# Side-chain swaps in a minibinder against bacterial phosphoglycolate phosphatase

The binder covered a mostly helical surface of bacterial phosphoglycolate phosphatase, where alanines and an aromatic side chain lay among charged residues and short loops. The 76-residue starting design laid its first helix along this surface, with its third and fourth helices contributing at the sides. All structures and binding outcomes described here were computed, and none was tested by experiment.

Target sequence: MPVPYAFLFDMDGTLLDSRRAVVGAVAAALGRAYAHCGLPPAAPDFALIEDCMGLPGREYFARAFPPRTVPSPRRAEFAAAYSRFTSEEEIVAIRAGGTTLYDGVETALAGLRDRGHELLLFSNADAPYFRGIIAAHGLDRFFARSLCIGEAEARGLATDKAGMVRVLAADPSRTVVVGDRASDLDAGRAAGARTVGCLYGFGSPEELRAADWKVDGPLDWLSLPLDGRDGPA

Starting binder sequence: GFYFAMMAVTQALIDEIEENPETADEVLDIVENGSGDDEKLKKFINDLVNSPEYDVNAVKRMRRLLREHVEKLKRQ

Folding the sequences together gives this model.
Amino acid sequence: MPVPYAFLFDMDGTLLDSRRAVVGAVAAALGRAYAHCGLPPAAPDFALIEDCMGLPGREYFARAFPPRTVPSPRRAEFAAAYSRFTSEEEIVAIRAGGTTLYDGVETALAGLRDRGHELLLFSNADAPYFRGIIAAHGLDRFFARSLCIGEAEARGLATDKAGMVRVLAADPSRTVVVGDRASDLDAGRAAGARTVGCLYGFGSPEELRAADWKVDGPLDWLSLPLDGRDGPA
Amino acid sequence: GFYFAMMAVTQALIDEIEENPETADEVLDIVENGSGDDEKLKKFINDLVNSPEYDVNAVKRMRRLLREHVEKLKRQ
């Protein structure tokens, strides 16, 4: 009998819409960091914050934060305060019900599990946010194993998505990586897994072009031609 | 969380060194050895690396990235 597939899911933008909660948390954290450092406040760049969602933490900070108006040598102090406050504000937003699973996610995950597939979860998020989301939405009932970049760091593992795929997926040739950003697709391809681009998430259709399959919603995961040849794009 | 805080601090220190290259050796010495004239930065780094909540791998990464960056600047 054929061996079932493993499905490895990204979290934000794939399973849930966290955009408003995260952008709000970042904006609040910036305000608190200015106050903490005794600096006059500056308006958040909401477009930049949204554009950076899903990036690994250092790349995120290199692009956007700390703001260039924060003078040296206070940038390191600001950065630490901002990061602590972001984690706190994210947890507040989660507890307030500020994140919502996309329609069909629970049905699709249950359907894949009932077909005998293994479900796995990864994220570029830090551990408090990652575990907070899992708890808030009961996701641990679906996922056999999960790993975020903060947990990978703490365990001395590779801290990139390709590394997390290698940790989580026992057999990449029978693994499907599901995500909404090019980084998800790149990680899956680098490991030899097939890839699904979620058109409904945070990434642009352009950045998902190279996916083996593209889907318009979570229920489409149930219709993937897993043992057939890939069709034309 | 600890990973993001360390990455944020690392990037901020890299940015400071790029803008003020004459400070690179002192910043690196503070981060690696706790030695230097900037008492505020020394206290901040000491509190950060000795926090019971921090991840030792993140501190090692911060130190490695800063040293690599300073060495790159000196070769130019």

Each mutant was made from the running best and compared with it. All swaps were in the binder.

## Y3K

Binder Y3, in helix 1, packed against target I149, G150, E153 and T159 and made a backbone hydrogen bond to target D126. With lysine there, the modelled interface deteriorated sharply, and no reliable placement of the binder emerged. Despite the nearby acids, a flexible cation probably could not replace the broad ring. The starting design was kept.

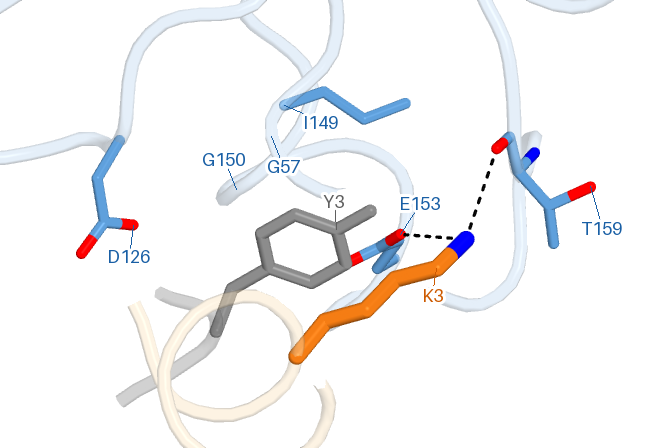
Y3K near target D126, I149, G150, E153 and T159, with the old side chain gray, the new one orange and target residues blue. These views use one predicted model apiece and draw its polar contacts as dashes; the discussion ignores those that don't recur across predictions.

## A5I

Binder A5, also in helix 1, only grazed target S83. The isoleucine mutant was predicted to bind more tightly and became the running best. I5 packed against target A80, S83 and R84 and formed a backbone hydrogen bond to S83. Binder G1 also gained a bond to target D126, although Y3 left target T159. The larger hydrophobic side chain probably filled space that alanine had left open.

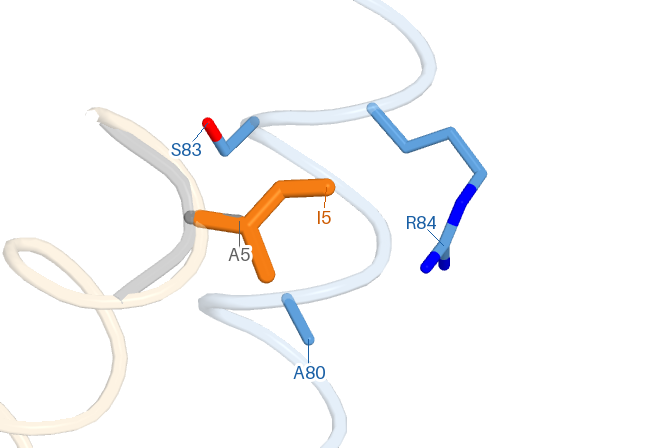
A5I with target A80, S83 and R84.

## F4S

Binder F4, in helix 1, lay against target G57, F61, A125 and D126, with a backbone hydrogen bond to D126. Serine left predicted affinity about the same and was not adopted. S4 kept the backbone bond and added a side-chain bond to D126, while binder I5 lost its bond to target S83. The polar gain may have offset the lost aromatic packing.

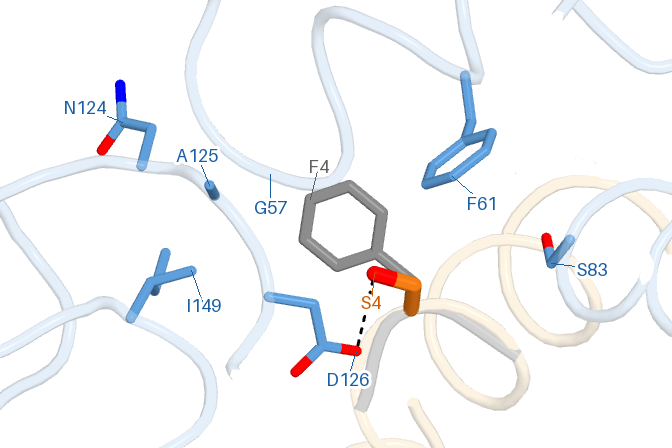
F4S with target G57, F61, A125 and D126.

## E19P+F44M

Binder E19, in helix 1, formed salt bridges with target R68 and R75, while binder F44, in helix 3, rested on target A76, E77 and A80. This mutant scored far below the running best and had no dependable binding mode. Proline removes the charge and can distort a helix, a plausible cause, but neither swap was tried alone.

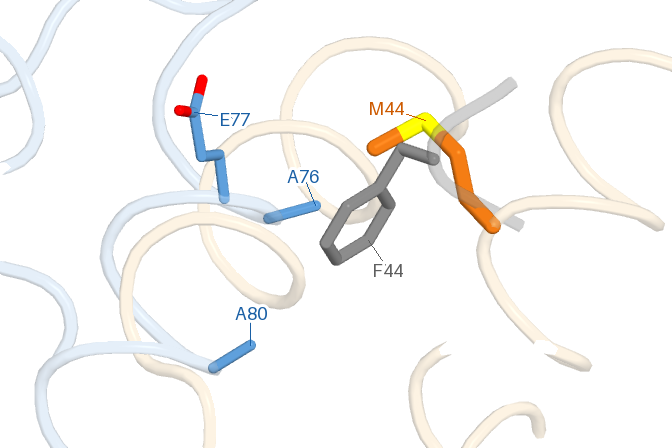
F44M, superimposed on the earlier design's pose, with target A76, E77 and A80.

## A8K+F44M

Binder A8, in helix 1, sat against target F61 and A79, and F44 covered target A76, E77 and A80. Predicted affinity was far lower with both replaced, and the binder's position became uncertain. Lysine may have been too large and polar for the snug site at position 8. However, F44M was common to this mutant and the previous one and could have harmed both.

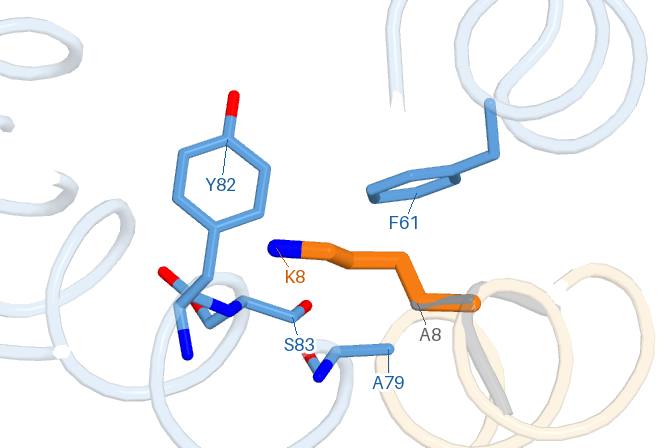
A8K, superimposed on the earlier design's pose, with target F61, A79, Y82 and S83.

## A12K+D55N+R61E

Binder A12, in helix 1, touched target P66, R75 and A76, and the loop residue D55 brushed target E153 and A154. Binder R61, in helix 4, formed a salt bridge with target E153 and a hydrogen bond to target T159. The modelled interface deteriorated severely, leaving no trustworthy pose. In the earlier arrangement, K12 would have crowded a positive charge against R75, and E61 would have faced another acid. Either could have contributed.

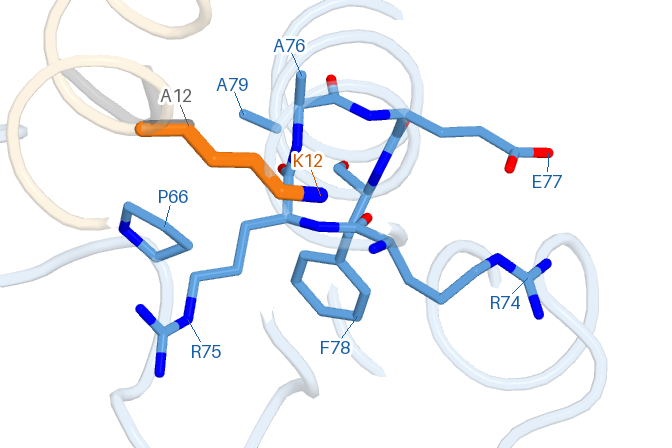
A12K, superimposed on the earlier design's pose, with target P66, R75, A76 and A79.

## A58K

Binder A58, in helix 4, made a backbone hydrogen bond to target E153. The lysine mutant was predicted to bind more weakly and was discarded. K58 formed a salt bridge with E153, but the backbone bond disappeared. Contacts along helix 1 also rearranged, with binder F4 losing its bond to target D126. Accommodating the longer side chain may have cost more than the charge pair returned.

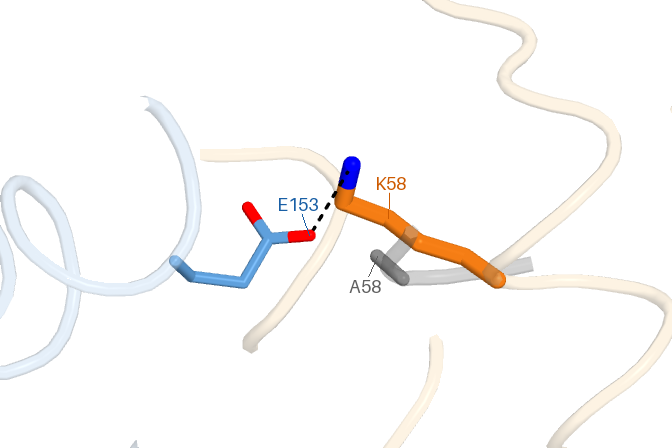
A58K with target E153.

## N20F

Binder N20, in the loop after helix 1, had only glancing contact with target S72. The phenylalanine mutant scored level with the running best, which stayed in place. F20 packed against S72, but a small polar residue at the rim probably offered the ring little to bury.

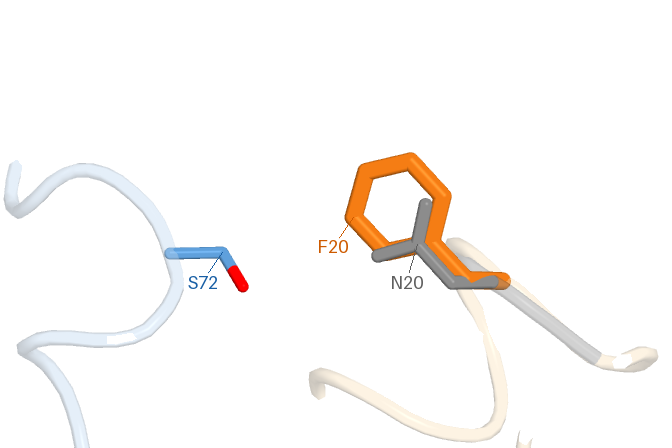
N20F with target S72.

## F4S+Y54K+K72E

Binder F4 still contacted target G57, F61, A125 and D126, whereas binder Y54, in a loop, and K72, in helix 4, had no persistent target contacts. Predicted affinity was higher, and all three swaps were carried forward. S4 again hydrogen-bonded to D126, and binder D55 gained a bond to the backbone of target A154. K54 and E72 stayed clear of the target. Because F4S alone had been neutral, the other swaps presumably contributed indirectly, though the contacts did not show how.

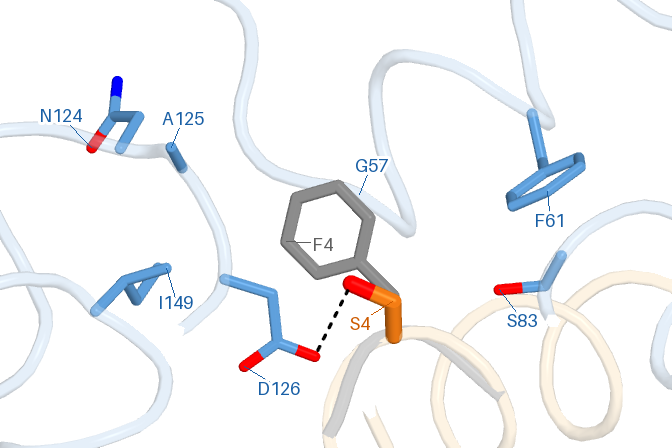
F4S with target G57, F61, S83, A125 and D126.

## A12V

In the updated running best, binder A12 lay against target R75. The valine mutant was predicted to bind much more weakly and was dropped. V12 reached target F61 and A76 as well, but binder Y3 and S4 both lost contacts with target D126. Even this modest extra bulk may have levered the start of helix 1 away, consistent with the earlier mutant containing A12K.

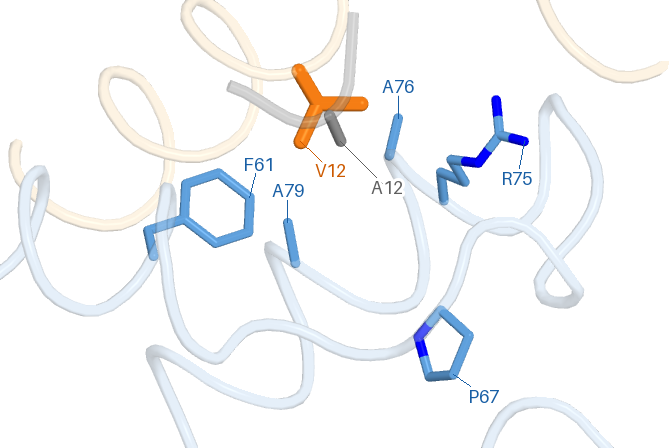
A12V with target F61, P67, R75, A76 and A79.

## E16D+L65Q

Binder E16, in helix 1, made a hydrogen bond to target S72 and a salt bridge with target R75. Binder L65, in helix 4, packed against target R58. The mutant scored far below the running best. Neither new residue held a contact, the binder shifted, and its Q11 disengaged from target R58, F61 and A62. Aspartate was probably too short and glutamine perhaps too polar, but their effects could not be separated.

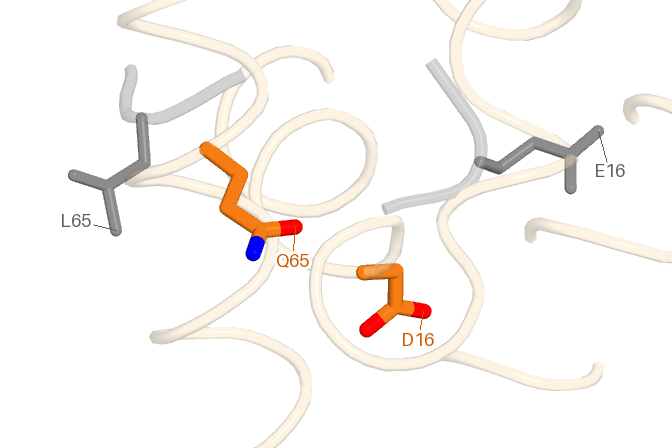
E16D+L65Q, with the old binder superimposed on the new pose and no target residue near enough to be drawn.

## K40Q+F44L

Both swaps fell in binder helix 3, where K40 had no stable target contact and F44 rested on target A76, E77 and A80. The modelled interface improved, and this mutant became the running best. Q40 hydrogen-bonded to E77, while L44 retained only A76. Binder G1 and Y3 gained backbone bonds to target S87 and D126, respectively, although binder D15 lost its salt bridge with target R68. The pair may have let the binder seat better, but neither swap could be credited alone.

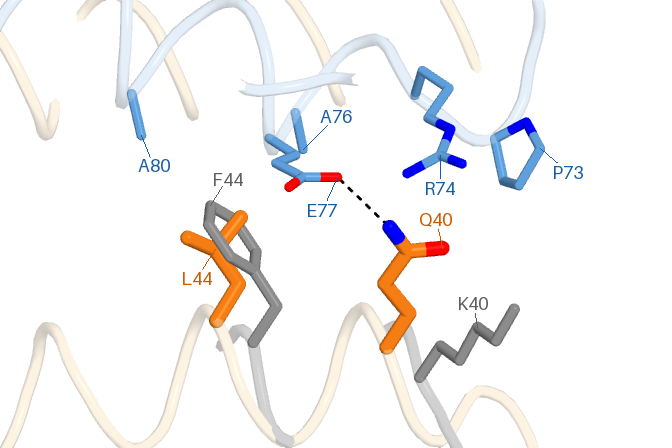
K40Q+F44L with target P73, A76, E77 and A80.

## R61A

Binder R61 packed and paired with target E153 and hydrogen-bonded to target T159. Predicted affinity was lower with alanine, so arginine was retained. A61 did not reach the target, binder N57 lost its packing on E153, and binder Y3 and E16 lost their links to target D126 and R75, respectively. The long, positive side chain probably steadied this flank, in keeping with the earlier mutant containing R61E.

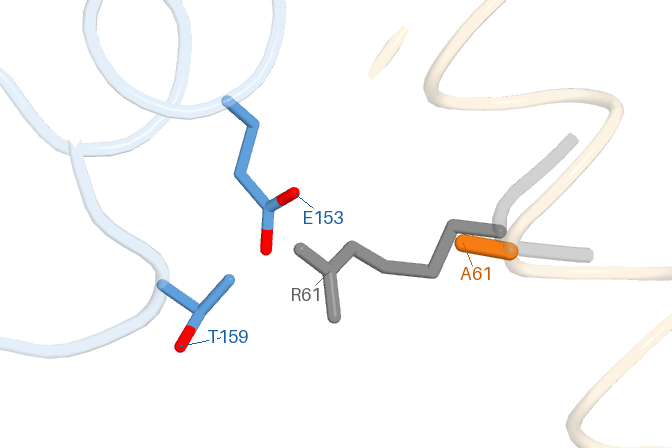
R61A with target E153 and T159.

## S4N+L13M+L65K

Binder S4 hydrogen-bonded to target S83 and D126, L13 in helix 1 touched target A76, and L65 lay against target R58. The mutant was predicted to bind far more weakly. M13 preserved its contact, but N4 only skimmed the surface, K65 held no contact, and binder T10 left R58. Asparagine may have fitted serine's bonding geometry poorly, and lysine may have been repelled by R58; neither effect was isolated.

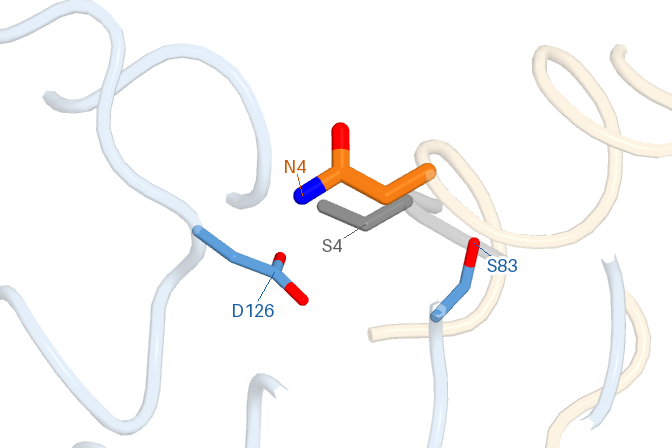
S4N with target S83 and D126.

## E16F

Binder E16 engaged target S72 and R75 through its carboxylate. With phenylalanine, the modelled interface deteriorated markedly. F16 packed against target S72 and P73, and binder E19 took up a bond to S72, but binder Y3, S4 and I5 each lost a backbone bond. This single swap suggested that ring packing could not replace the salt bridge that helped position helix 1.

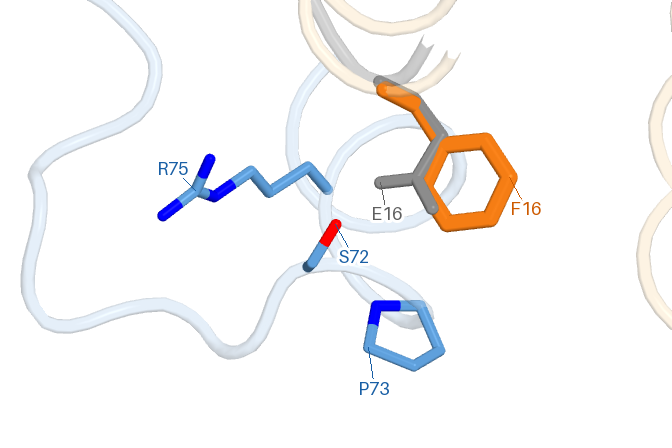
E16F with target S72, P73 and R75.

## F2L+E16A+L41V

Binder F2, in helix 1, and L41, in helix 3, lightly touched target D126 and A76, respectively, while E16 bridged target S72 and R75. The mutant scored far below the running best. L2 remained marginal, V41 lost contact, and A16 merely brushed S72. Binder Y3, T10 and D55 also lost interactions. Removing the glutamate was the likeliest cause, given the other results at position 16, though the accompanying swaps may have contributed.

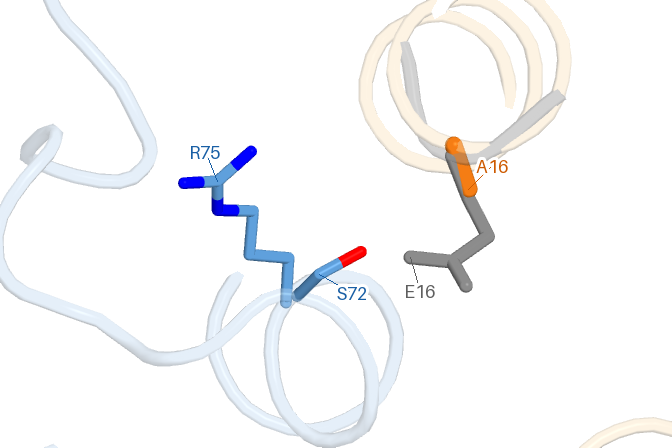
E16A with target S72 and R75.

## The resulting design and what the target favors

The best design overall carried F4S+A5I+K40Q+F44L+Y54K+K72E. It was predicted to bind far more tightly than the starting design, with a confidently modelled interface.

Final binder sequence: GFYSIMMAVTQALIDEIEENPETADEVLDIVENGSGDDEQLKKLINDLVNSPEKDVNAVKRMRRLLREHVEELKRQ

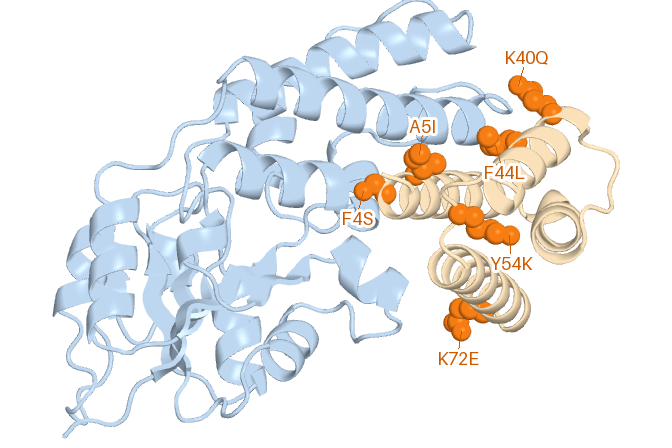
The final complex, with the target pale blue, the binder pale orange and side chains that differ from the start shown as orange spheres.

The predictions favored a closely seated helix 1 held at both ends. At its start, they favored tyrosine at binder position 3 against target I149, G150 and E153, and a larger hydrophobic residue such as isoleucine at position 5 against target A80, S83 and R84. Position 4 accepted phenylalanine or serine beside target D126. Further along, alanine suited position 12 and probably position 8, binder Q11 met target R58, F61 and A62, and position 16 called for a full-length glutamate reaching target S72 and R75.

On the flanks, the models favored arginine at binder position 61 for target E153 and T159, and the Q40 and L44 pair facing target E77 and A76. Leucine at position 65 against target R58 was also preferred, though it was only replaced alongside other swaps. The predictions argued against extra bulk at positions 12 and 58, lysine at position 3, and loss of the charged anchors at positions 16 and 61. An added local contact tended not to help when the start of helix 1 lost its hold on target D126.